Antibody variants against ribosomal protein L29

An arginine on a target helix sits between the antibody's two chains, meeting a heavy-chain aspartate on one side and a light-chain loop on the other. The target is 50S ribosomal protein L29 from Thermoplasma, and the binder is an antibody Fv. Nothing here has been made or tested; structures and binding effects alike are computed.

Target sequence: MVKIMNDKMKELVRLSSESSALDRDIIEKQLEIKKRIMRVSGLISLYRIKKGSDPPVELLKIRDRLFNEYMKK

Starting heavy and light chains: VH: EVQLVQSGAEVKKPGESLKISCQAFGYSFTSYLIEWIRQMPGQGLEWIGLIVPSYDLTNYNENFKGQATLSADKSSSTAYLQWSSLKASDTAMYFCARSGYIDSDDPDVDYWGQGTMVTVSS VL: DVVMTQTPLSLPVTPGEPASISCTSGQSRLNFLDDSFRHWYLQKPGQSPKLLIYKDSNRASGVPDRFSGSGSGTDFTLKISRVEAEDVGVYFCSQSSIITYTFGQGTKLEIK

The two are predicted to dock like this:
Amino acid sequence: MVKIMNDKMKELVRLSSESSALDRDIIEKQLEIKKRIMRVSGLISLYRIKKGSDPPVELLKIRDRLFNEYMKK
Amino acid sequence: EVQLVQSGAEVKKPGESLKISCQAFGYSFTSYLIEWIRQMPGQGLEWIGLIVPSYDLTNYNENFKGQATLSADKSSSTAYLQWSSLKASDTAMYFCARSGYIDSDDPDVDYWGQGTMVTVSS
Amino acid sequence: DVVMTQTPLSLPVTPGEPASISCTSGQSRLNFLDDSFRHWYLQKPGQSPKLLIYKDSNRASGVPDRFSGSGSGTDFTLKISRVEAEDVGVYFCSQSSIITYTFGQGTKLEIK
Repeated sequence: MVKIMNDKMKELVRLSSESSALDRDIIEKQLEIKKRIMRVSGLISLYRIKKGSDPPVELLKIRDRLFNEYMKK
Repeated sequence: EVQLVQSGAEVKKPGESLKISCQAFGYSFTSYLIEWIRQMPGQGLEWIGLIVPSYDLTNYNENFKGQATLSADKSSSTAYLQWSSLKASDTAMYFCARSGYIDSDDPDVDYWGQGTMVTVSS
Repeated sequence: DVVMTQTPLSLPVTPGEPASISCTSGQSRLNFLDDSFRHWYLQKPGQSPKLLIYKDSNRASGVPDRFSGSGSGTDFTLKISRVEAEDVGVYFCSQSSIITYTFGQGTKLEIK
């Protein structure tokens, strides 16, 4: 009886730790995508300042794709 | 394998100009950025600037504007650093390095050239 | 202007002991958008710097797992669980964005 209760407690602790680790991973991935969006936006701004025109559409599509990935949560 | 190969060491006099080459191997040159960094003897690392070869787009550390000029030749996969009117205080090891493109998981400044020692003395 | 404050600047260690190096990233008003990533490099004597850790905690290819990185707020830390003789050199922290790239002053790790 005591052994069965101790085994169940160990499993509950393990499951809680795994859920907390997954949550941290999701948060870290979201932060990274946000930073990549900010970097692409900075590059777009730099291009406009230096070249006096909008960048090639391929660069704008990268920002849109990153933004869509960020919003899928 | 990714490799950046720089031109050889140079000895210069004050007032002379400098042109260092950095040739890229083992990857698509236009899919990455090139950063330029220098290290004065016994000192730390200073960022000079970057070039985006695919857009011929440059950005410089404010301390080096008007002195440093970055360029790239896509056909030879080679980046260049030019430095005008050298001073003795420009004596340093000059590095090029590859930096990850904004649309990749690759790290920033992940592969460095071997360095080009530039000595400026009378 | 982002200022990186790296500590310690000199790190004598006994082989087999742990080591820790810390960096504090200064915030400029231009960095309020937080588009930067933080990295660690090792420059062994007579060599170019090499990437150890990128984006706070990711080990670069070929880096032993005794190296680890972490970050919290403006602080980030490199740890070596057990220092080996091959680990000697100068360690640099960095912060990169599309606009700027800044390095710490360096930490010289030596075997004592």

Numbering runs sequentially along each chain. That arginine is target Arg39, on a charged stretch with Glu32, Lys35 and Arg36 that faces CDR-L1, CDR-L2 and CDR-H3. Further along, target Leu43, Leu46 and Tyr47 form a nonpolar patch, met mainly by CDR-H2. Each variant is built on the incumbent, the best design so far, and compared with it.

The first variant changes heavy Ser104 to Pro in CDR-H3, where the serine only grazes target Arg36. Checked in silico, this looks like an upgrade, and it becomes the incumbent. The proline rests against target Ile33, Arg36 and Leu66. The pose shifts, with heavy Gly100 gaining a backbone hydrogen bond to target Arg36 and heavy Tyr55 losing one to target Lys51. The ring probably helps by adding nonpolar surface and stiffening the loop.

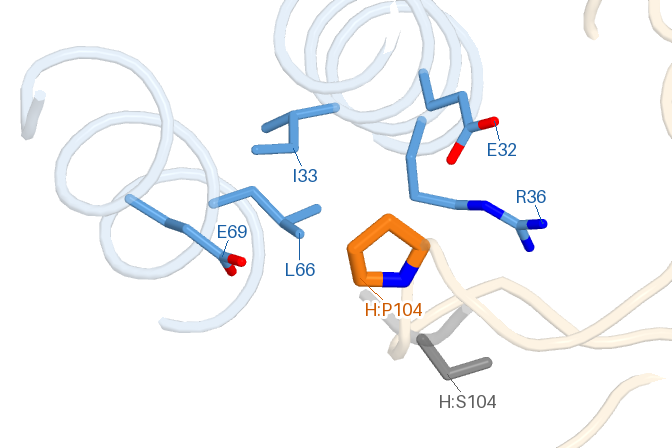
Heavy Ser104 to Pro near target Ile33, Arg36 and Leu66, with the old binder laid onto the new pose, the old side chain gray, the new one orange and target residues blue. Only one of the repeated predictions is pictured each time, with dashes for its possible hydrogen bonds; the text counts only contacts that most of the models share.

Next, light Ser96 changes to Asn in CDR-L3, where the serine brushes target Arg39. This variant is predicted to bind about as well as the incumbent, which stays. The asparagine also makes only glancing contact, so its amide apparently finds no partner in this pose. The salt bridge from heavy Asp108 to target Arg39 is lost.

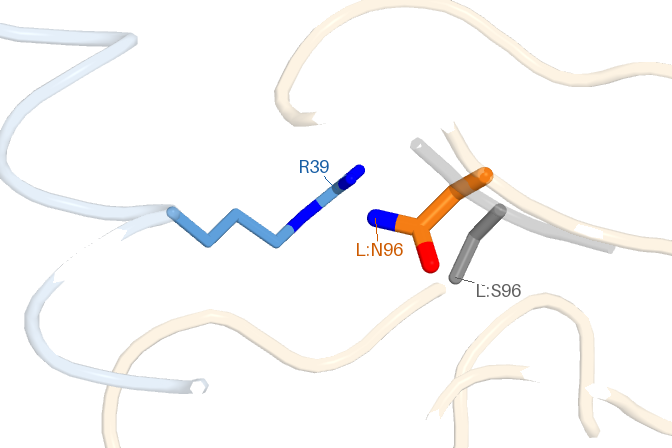
Light Ser96 to Asn beside target Arg39.

Light Phe37 to Tyr, in CDR-L1, is then paired with light Ser96 to Asn. The phenylalanine lies against target Lys35, and the serine skims target Arg39. There is reason to expect binding that is neither stronger nor weaker, and neither change is kept. Both new residues repeat the old contacts, with no hydrogen bond to show for the added polar groups.

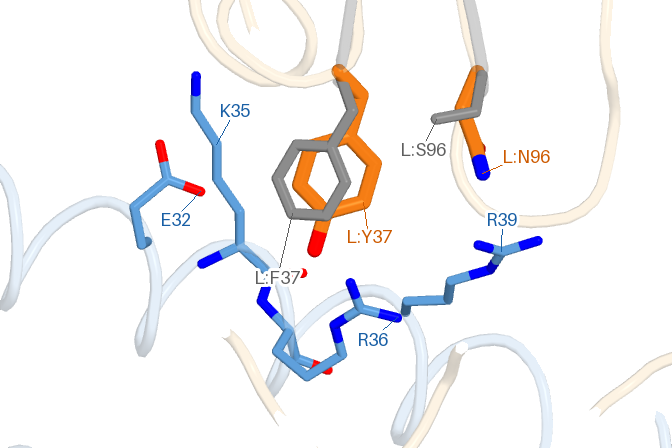
Light Phe37 to Tyr and Ser96 to Asn, with target Glu32, Lys35, Arg36 and Arg39.

The next variant combines heavy Tyr101 to Arg, heavy Asp106 to Glu and light Ile99 to Thr. The tyrosine touches target Leu43, the aspartate has a backbone hydrogen bond to target Arg36, and the isoleucine meets target Gly42 and Leu46. Following these changes, the target is predicted to be bound better, and all three enter the incumbent. Yet the new arginine and threonine make no lasting contact, and the glutamate only grazes target Arg36. The pose shifts again: heavy Ile102 moves onto target Leu43, heavy Leu57 reaches target Lys51, and heavy Tyr55 regains its bond to that lysine. The benefit may lie in this reseating, and no single change can be credited.

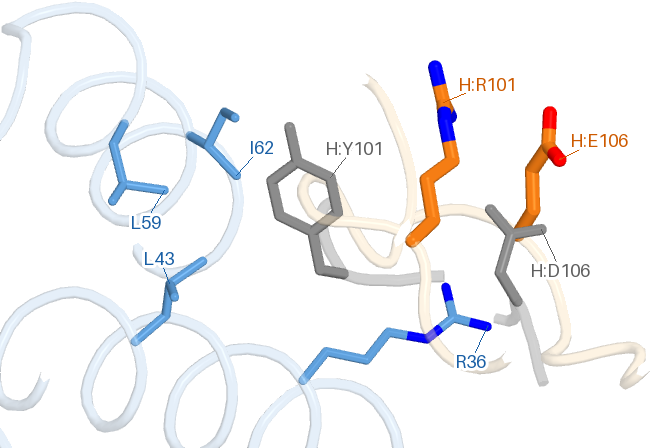
Heavy Tyr101 to Arg and Asp106 to Glu, with target Arg36, Leu43, Leu59 and Ile62.

Heavy Val52, a CDR-H2 residue just touching target Leu43, changes to Phe. If the binder takes this on, its predicted engagement is badly impaired, so the valine stays. The ring does settle against target Leu43, but heavy Tyr55 loses target Leu59, heavy Leu57 loses target Lys51, and heavy Asp103 loses its salt bridge to target Arg65. The extra bulk probably props the surfaces apart.

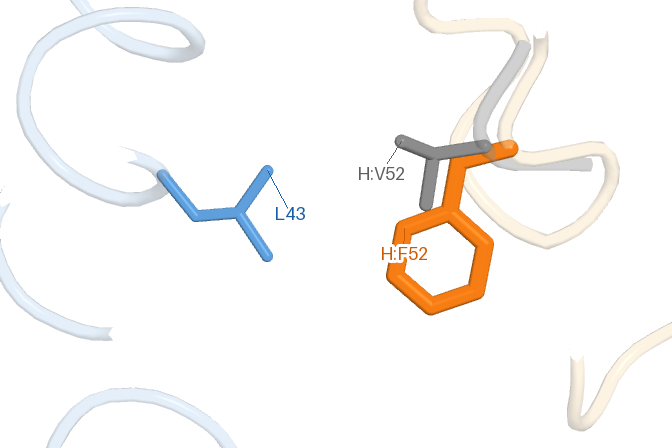
Heavy Val52 to Phe beside target Leu43.

Heavy Leu57 to Phe comes with light Phe32 to Gln. The leucine lies among target Leu46, Tyr47, Lys50 and Lys51; the phenylalanine touches target Asn6 and Lys34, with a backbone hydrogen bond to the latter. In silico, the pair looks like a large downgrade and is dropped. No reliable complex emerges, so there are no new contacts to read. Crowding at heavy 57 and loss of the ring at light 32 are both possible causes.

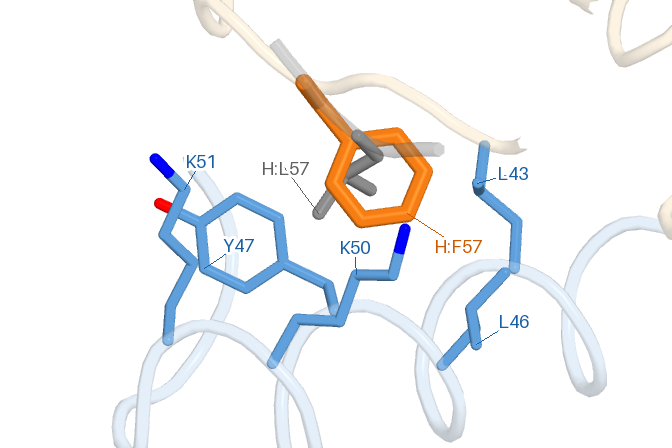
Heavy Leu57 to Phe, with target Leu43, Leu46, Tyr47, Lys50 and Lys51.

Heavy Asn59 to Gly and heavy Ile102 to Pro replace residues that rest on target Leu46 and Leu43, respectively. This variant is a much weaker predicted binder than the incumbent and is set aside. Its placement is uncertain. Glycine removes a side chain and proline restricts the backbone, so either could undo the fit to the target's leucines.

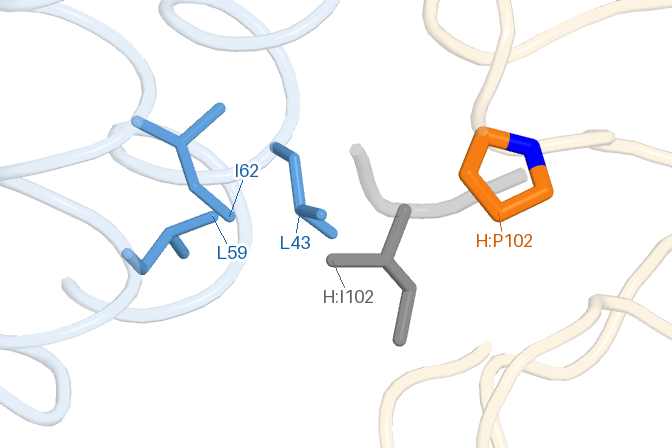
Heavy Ile102 to Pro, laid onto the earlier design's pose, with target Leu43, Leu59 and Ile62.

Heavy Asp105 to Ser and heavy Asp108 to Thr are joined by light Leu33 to Phe. The aspartates form salt bridges with target Arg65 and Arg39, respectively, while the leucine skims target Val2, Lys34 and Met38. There is reason to expect far weaker binding, and the incumbent stands. The variant cannot be placed with confidence. Stripping negative charge from a loop that faces arginines is a plausible cause, though the new ring may contribute.

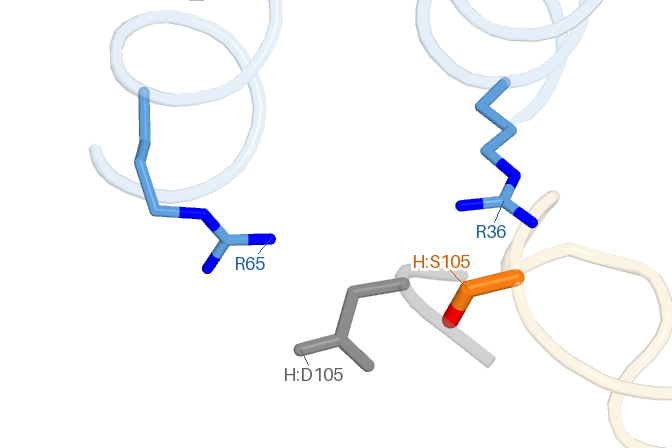
Heavy Asp105 to Ser, laid onto the earlier design's pose, with target Arg36 and Arg65.

Heavy Asp110, in CDR-H3 but without lasting target contact, changes to Val. Following this change, the target is expected to be bound about as well as before, and the incumbent is retained. The valine also stays clear of the target, although light Ser96 loses a backbone hydrogen bond to target Arg39. A charge away from the interface seems to matter little here.

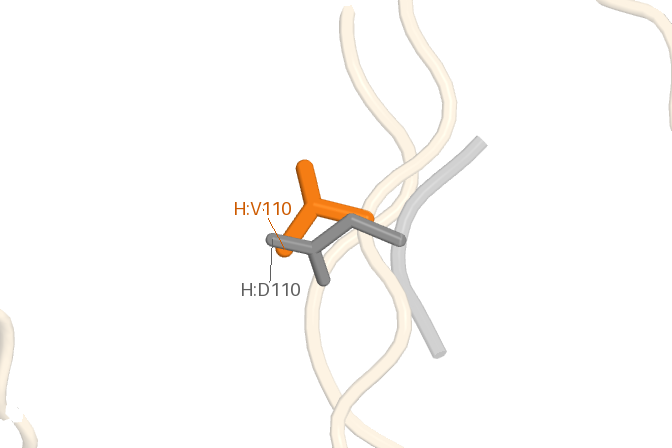
Heavy Asp110 to Val, with no target residue close enough to draw.

Heavy Leu57 to Val is combined with light Leu30 to Phe and light Ser96 to Ala. Heavy Leu57 spans target Leu46, Tyr47, Lys50 and Lys51, light Leu30 has no stable contact, and the serine has its backbone bond to target Arg39. With these changes, modelled engagement is severely impaired, and none is kept. The alanine retains the bond and the phenylalanine stays off the target, but the shorter valine misses target Lys50. Heavy Asp103 also loses target Ile62 and Arg65, which apparently outweighs a new salt bridge from heavy Asp56 to target Lys51.

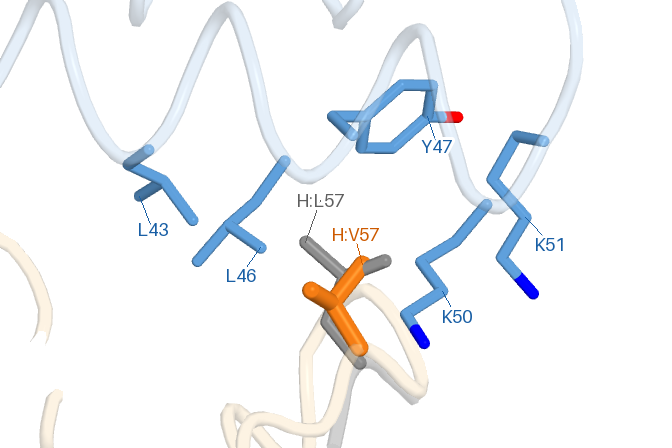
Heavy Leu57 to Val, with target Leu43, Leu46, Tyr47, Lys50 and Lys51.

Heavy Glu106 changes back to Asp, alongside light Ile98 to Val. The glutamate brushes target Arg36, and the isoleucine covers target Gly42 and Leu43. Checked in silico, this looks like a downgrade, so the incumbent holds. The aspartate has no lasting contact, while the valine keeps the same partners. Each side chain is a carbon smaller, which may loosen the fit, but the contacts explain little.

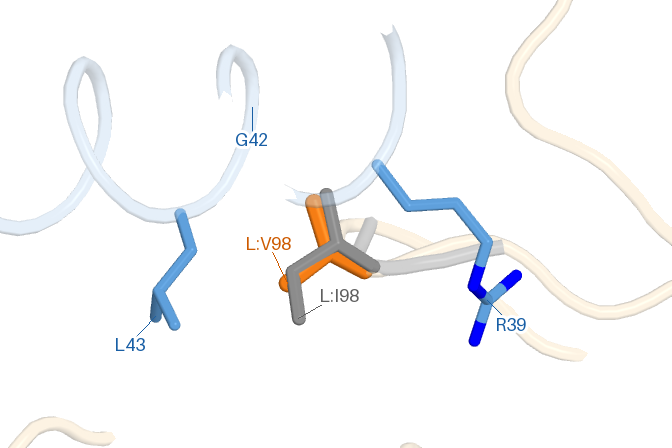
Light Ile98 to Val, with target Arg39, Gly42 and Leu43.

Heavy Leu57 to Gln is paired with heavy Gly100 to Glu. The leucine occupies its site by target Leu46 and Tyr47, and the glycine just reaches target Arg39. The variant is predicted to be a far weaker binder than the incumbent and is discarded. It yields no dependable pose. A polar amide may suit the nonpolar patch poorly, or there may be no room for a side chain at heavy 100, even one of opposite charge to the arginine.

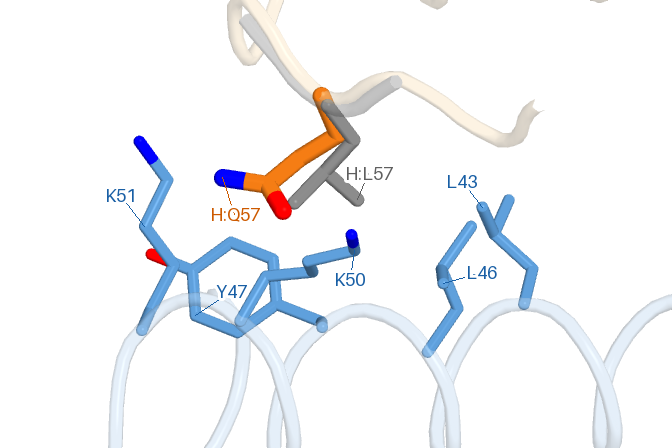
Heavy Leu57 to Gln, laid onto the earlier design's pose, with target Leu43, Leu46, Tyr47, Lys50 and Lys51.

Heavy Tyr55 to Ile comes with light Asp34 to Trp. The tyrosine contacts target Tyr47, Pro56 and Leu59 and has a backbone hydrogen bond to Lys51; the aspartate forms a salt bridge with target Lys35. There is reason to expect much weaker binding, and both changes are dropped. The isoleucine keeps only target Tyr47 and Pro56, and the tryptophan lies against target Asn6 and Lys10. These new contacts seem a poor trade for the salt bridge and the tyrosine's reach.

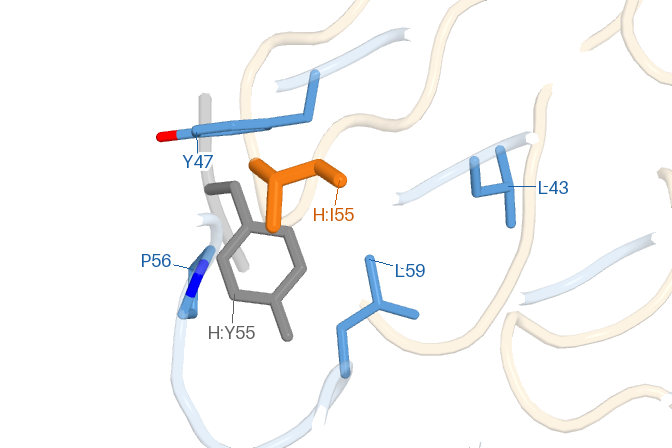
Heavy Tyr55 to Ile, with target Leu43, Tyr47, Pro56 and Leu59.

Another variant combines heavy Gly100 to Thr, heavy Asp105 to Leu and light Phe32 to Tyr. The glycine grazes target Arg39, the aspartate pairs with target Arg65, and the phenylalanine meets target Asn6 and Lys34. Following these changes, the target is predicted to be bound far worse, and the incumbent remains. No trustworthy arrangement is found. Added bulk at heavy 100 and lost charge at heavy 105 are again suspects, though neither is isolated.

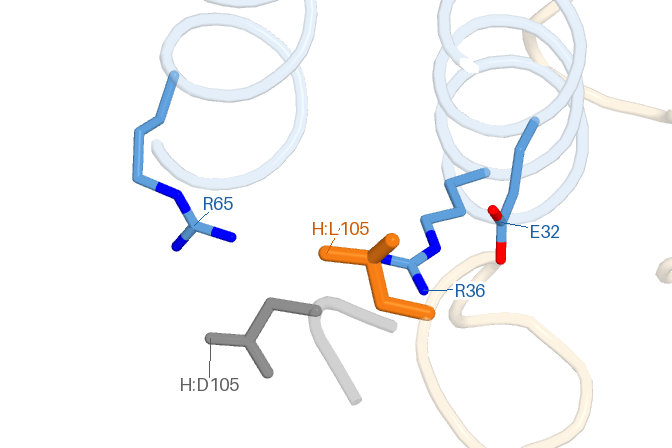
Heavy Asp105 to Leu, laid onto the earlier design's pose, with target Glu32, Arg36 and Arg65.

Heavy Leu57 to Phe returns, now with light Phe32 to Val and light Leu33 to Ala. The heavy leucine sits by target Leu46 and Tyr47, and both light residues border target Lys34. If the binder takes these on, its computed engagement is greatly impaired, so none is carried forward. The binding geometry is again unresolved. Every variant altering heavy Leu57 or light Phe32 fares badly, but always with other changes present, so the blame cannot be divided.

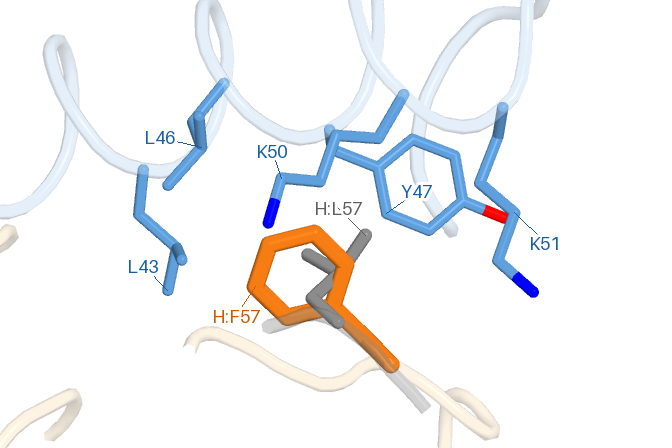
Heavy Leu57 to Phe, with target Leu43, Leu46, Tyr47, Lys50 and Lys51.

Light Phe37 to Tyr and light Ser96 to Asn are tried on the current incumbent. Here the phenylalanine touches target Glu32, Lys35 and Arg39, and the serine has its backbone bond to Arg39. In silico, the pair looks like an upgrade and becomes the incumbent. The tyrosine keeps the ring's contacts and hydrogen-bonds to target Glu32, while the asparagine keeps the backbone bond and adds a further hydrogen bond to target Arg39. The same pair made no predicted difference earlier, so the intervening pose shift probably brought these partners within reach.

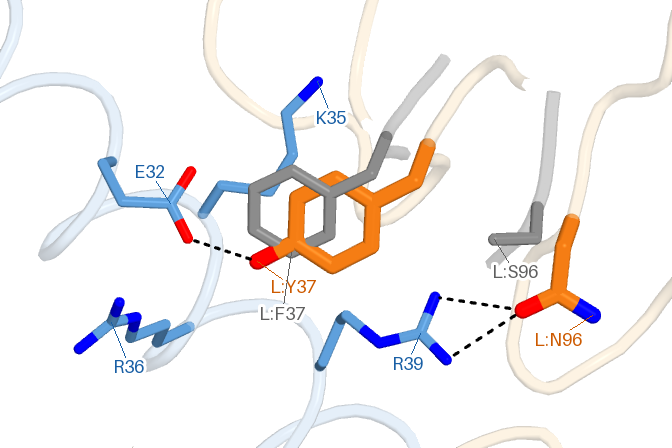
Light Phe37 to Tyr and Ser96 to Asn, with target Glu32, Lys35, Arg36 and Arg39.

This last variant is the best overall, carrying heavy Arg101, Pro104 and Glu106 with light Tyr37, Asn96 and Thr99. It is predicted to bind far better than the start, with moderate confidence in the modelled interface.

Final heavy and light chains: VH: EVQLVQSGAEVKKPGESLKISCQAFGYSFTSYLIEWIRQMPGQGLEWIGLIVPSYDLTNYNENFKGQATLSADKSSSTAYLQWSSLKASDTAMYFCARSGRIDPDEPDVDYWGQGTMVTVSS VL: DVVMTQTPLSLPVTPGEPASISCTSGQSRLNFLDDSYRHWYLQKPGQSPKLLIYKDSNRASGVPDRFSGSGSGTDFTLKISRVEAEDVGVYFCSQNSITTYTFGQGTKLEIK

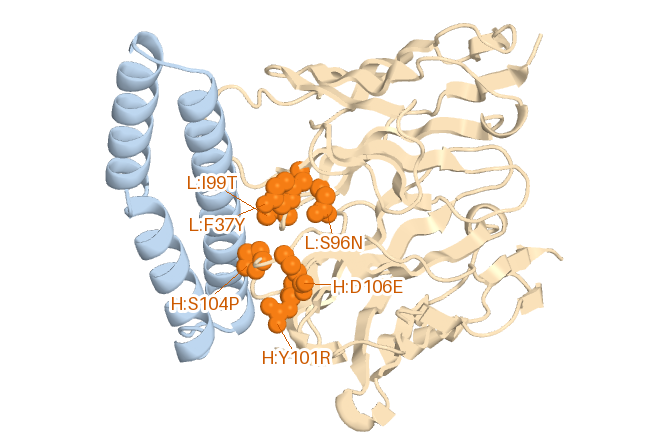
The final complex, with the target pale blue, the binder pale orange and side chains that differ from the start as orange spheres.

On the target's charged stretch, the predictions favor complementary charges and well-placed polar groups: light Asp34 for target Lys35, light Lys55 and Tyr37 for target Glu32, and light Asp35 and Asn96 around target Arg39. In CDR-H3 they favor an acid at heavy 103 for target Arg65 and a proline at heavy 104 against target Arg36, Val40 and Leu66. On the nonpolar patch they favor medium aliphatic side chains at heavy 57, heavy 102 and light 98, a small one at heavy 52, and the long aromatic reach of heavy Tyr55.

The clearest thing to avoid is bulk at heavy 52. With less certainty, since the changes come in groups, the predictions also disfavor replacing heavy Leu57, Gly100 or light Phe32, and removing acids that face the target's arginines and lysines.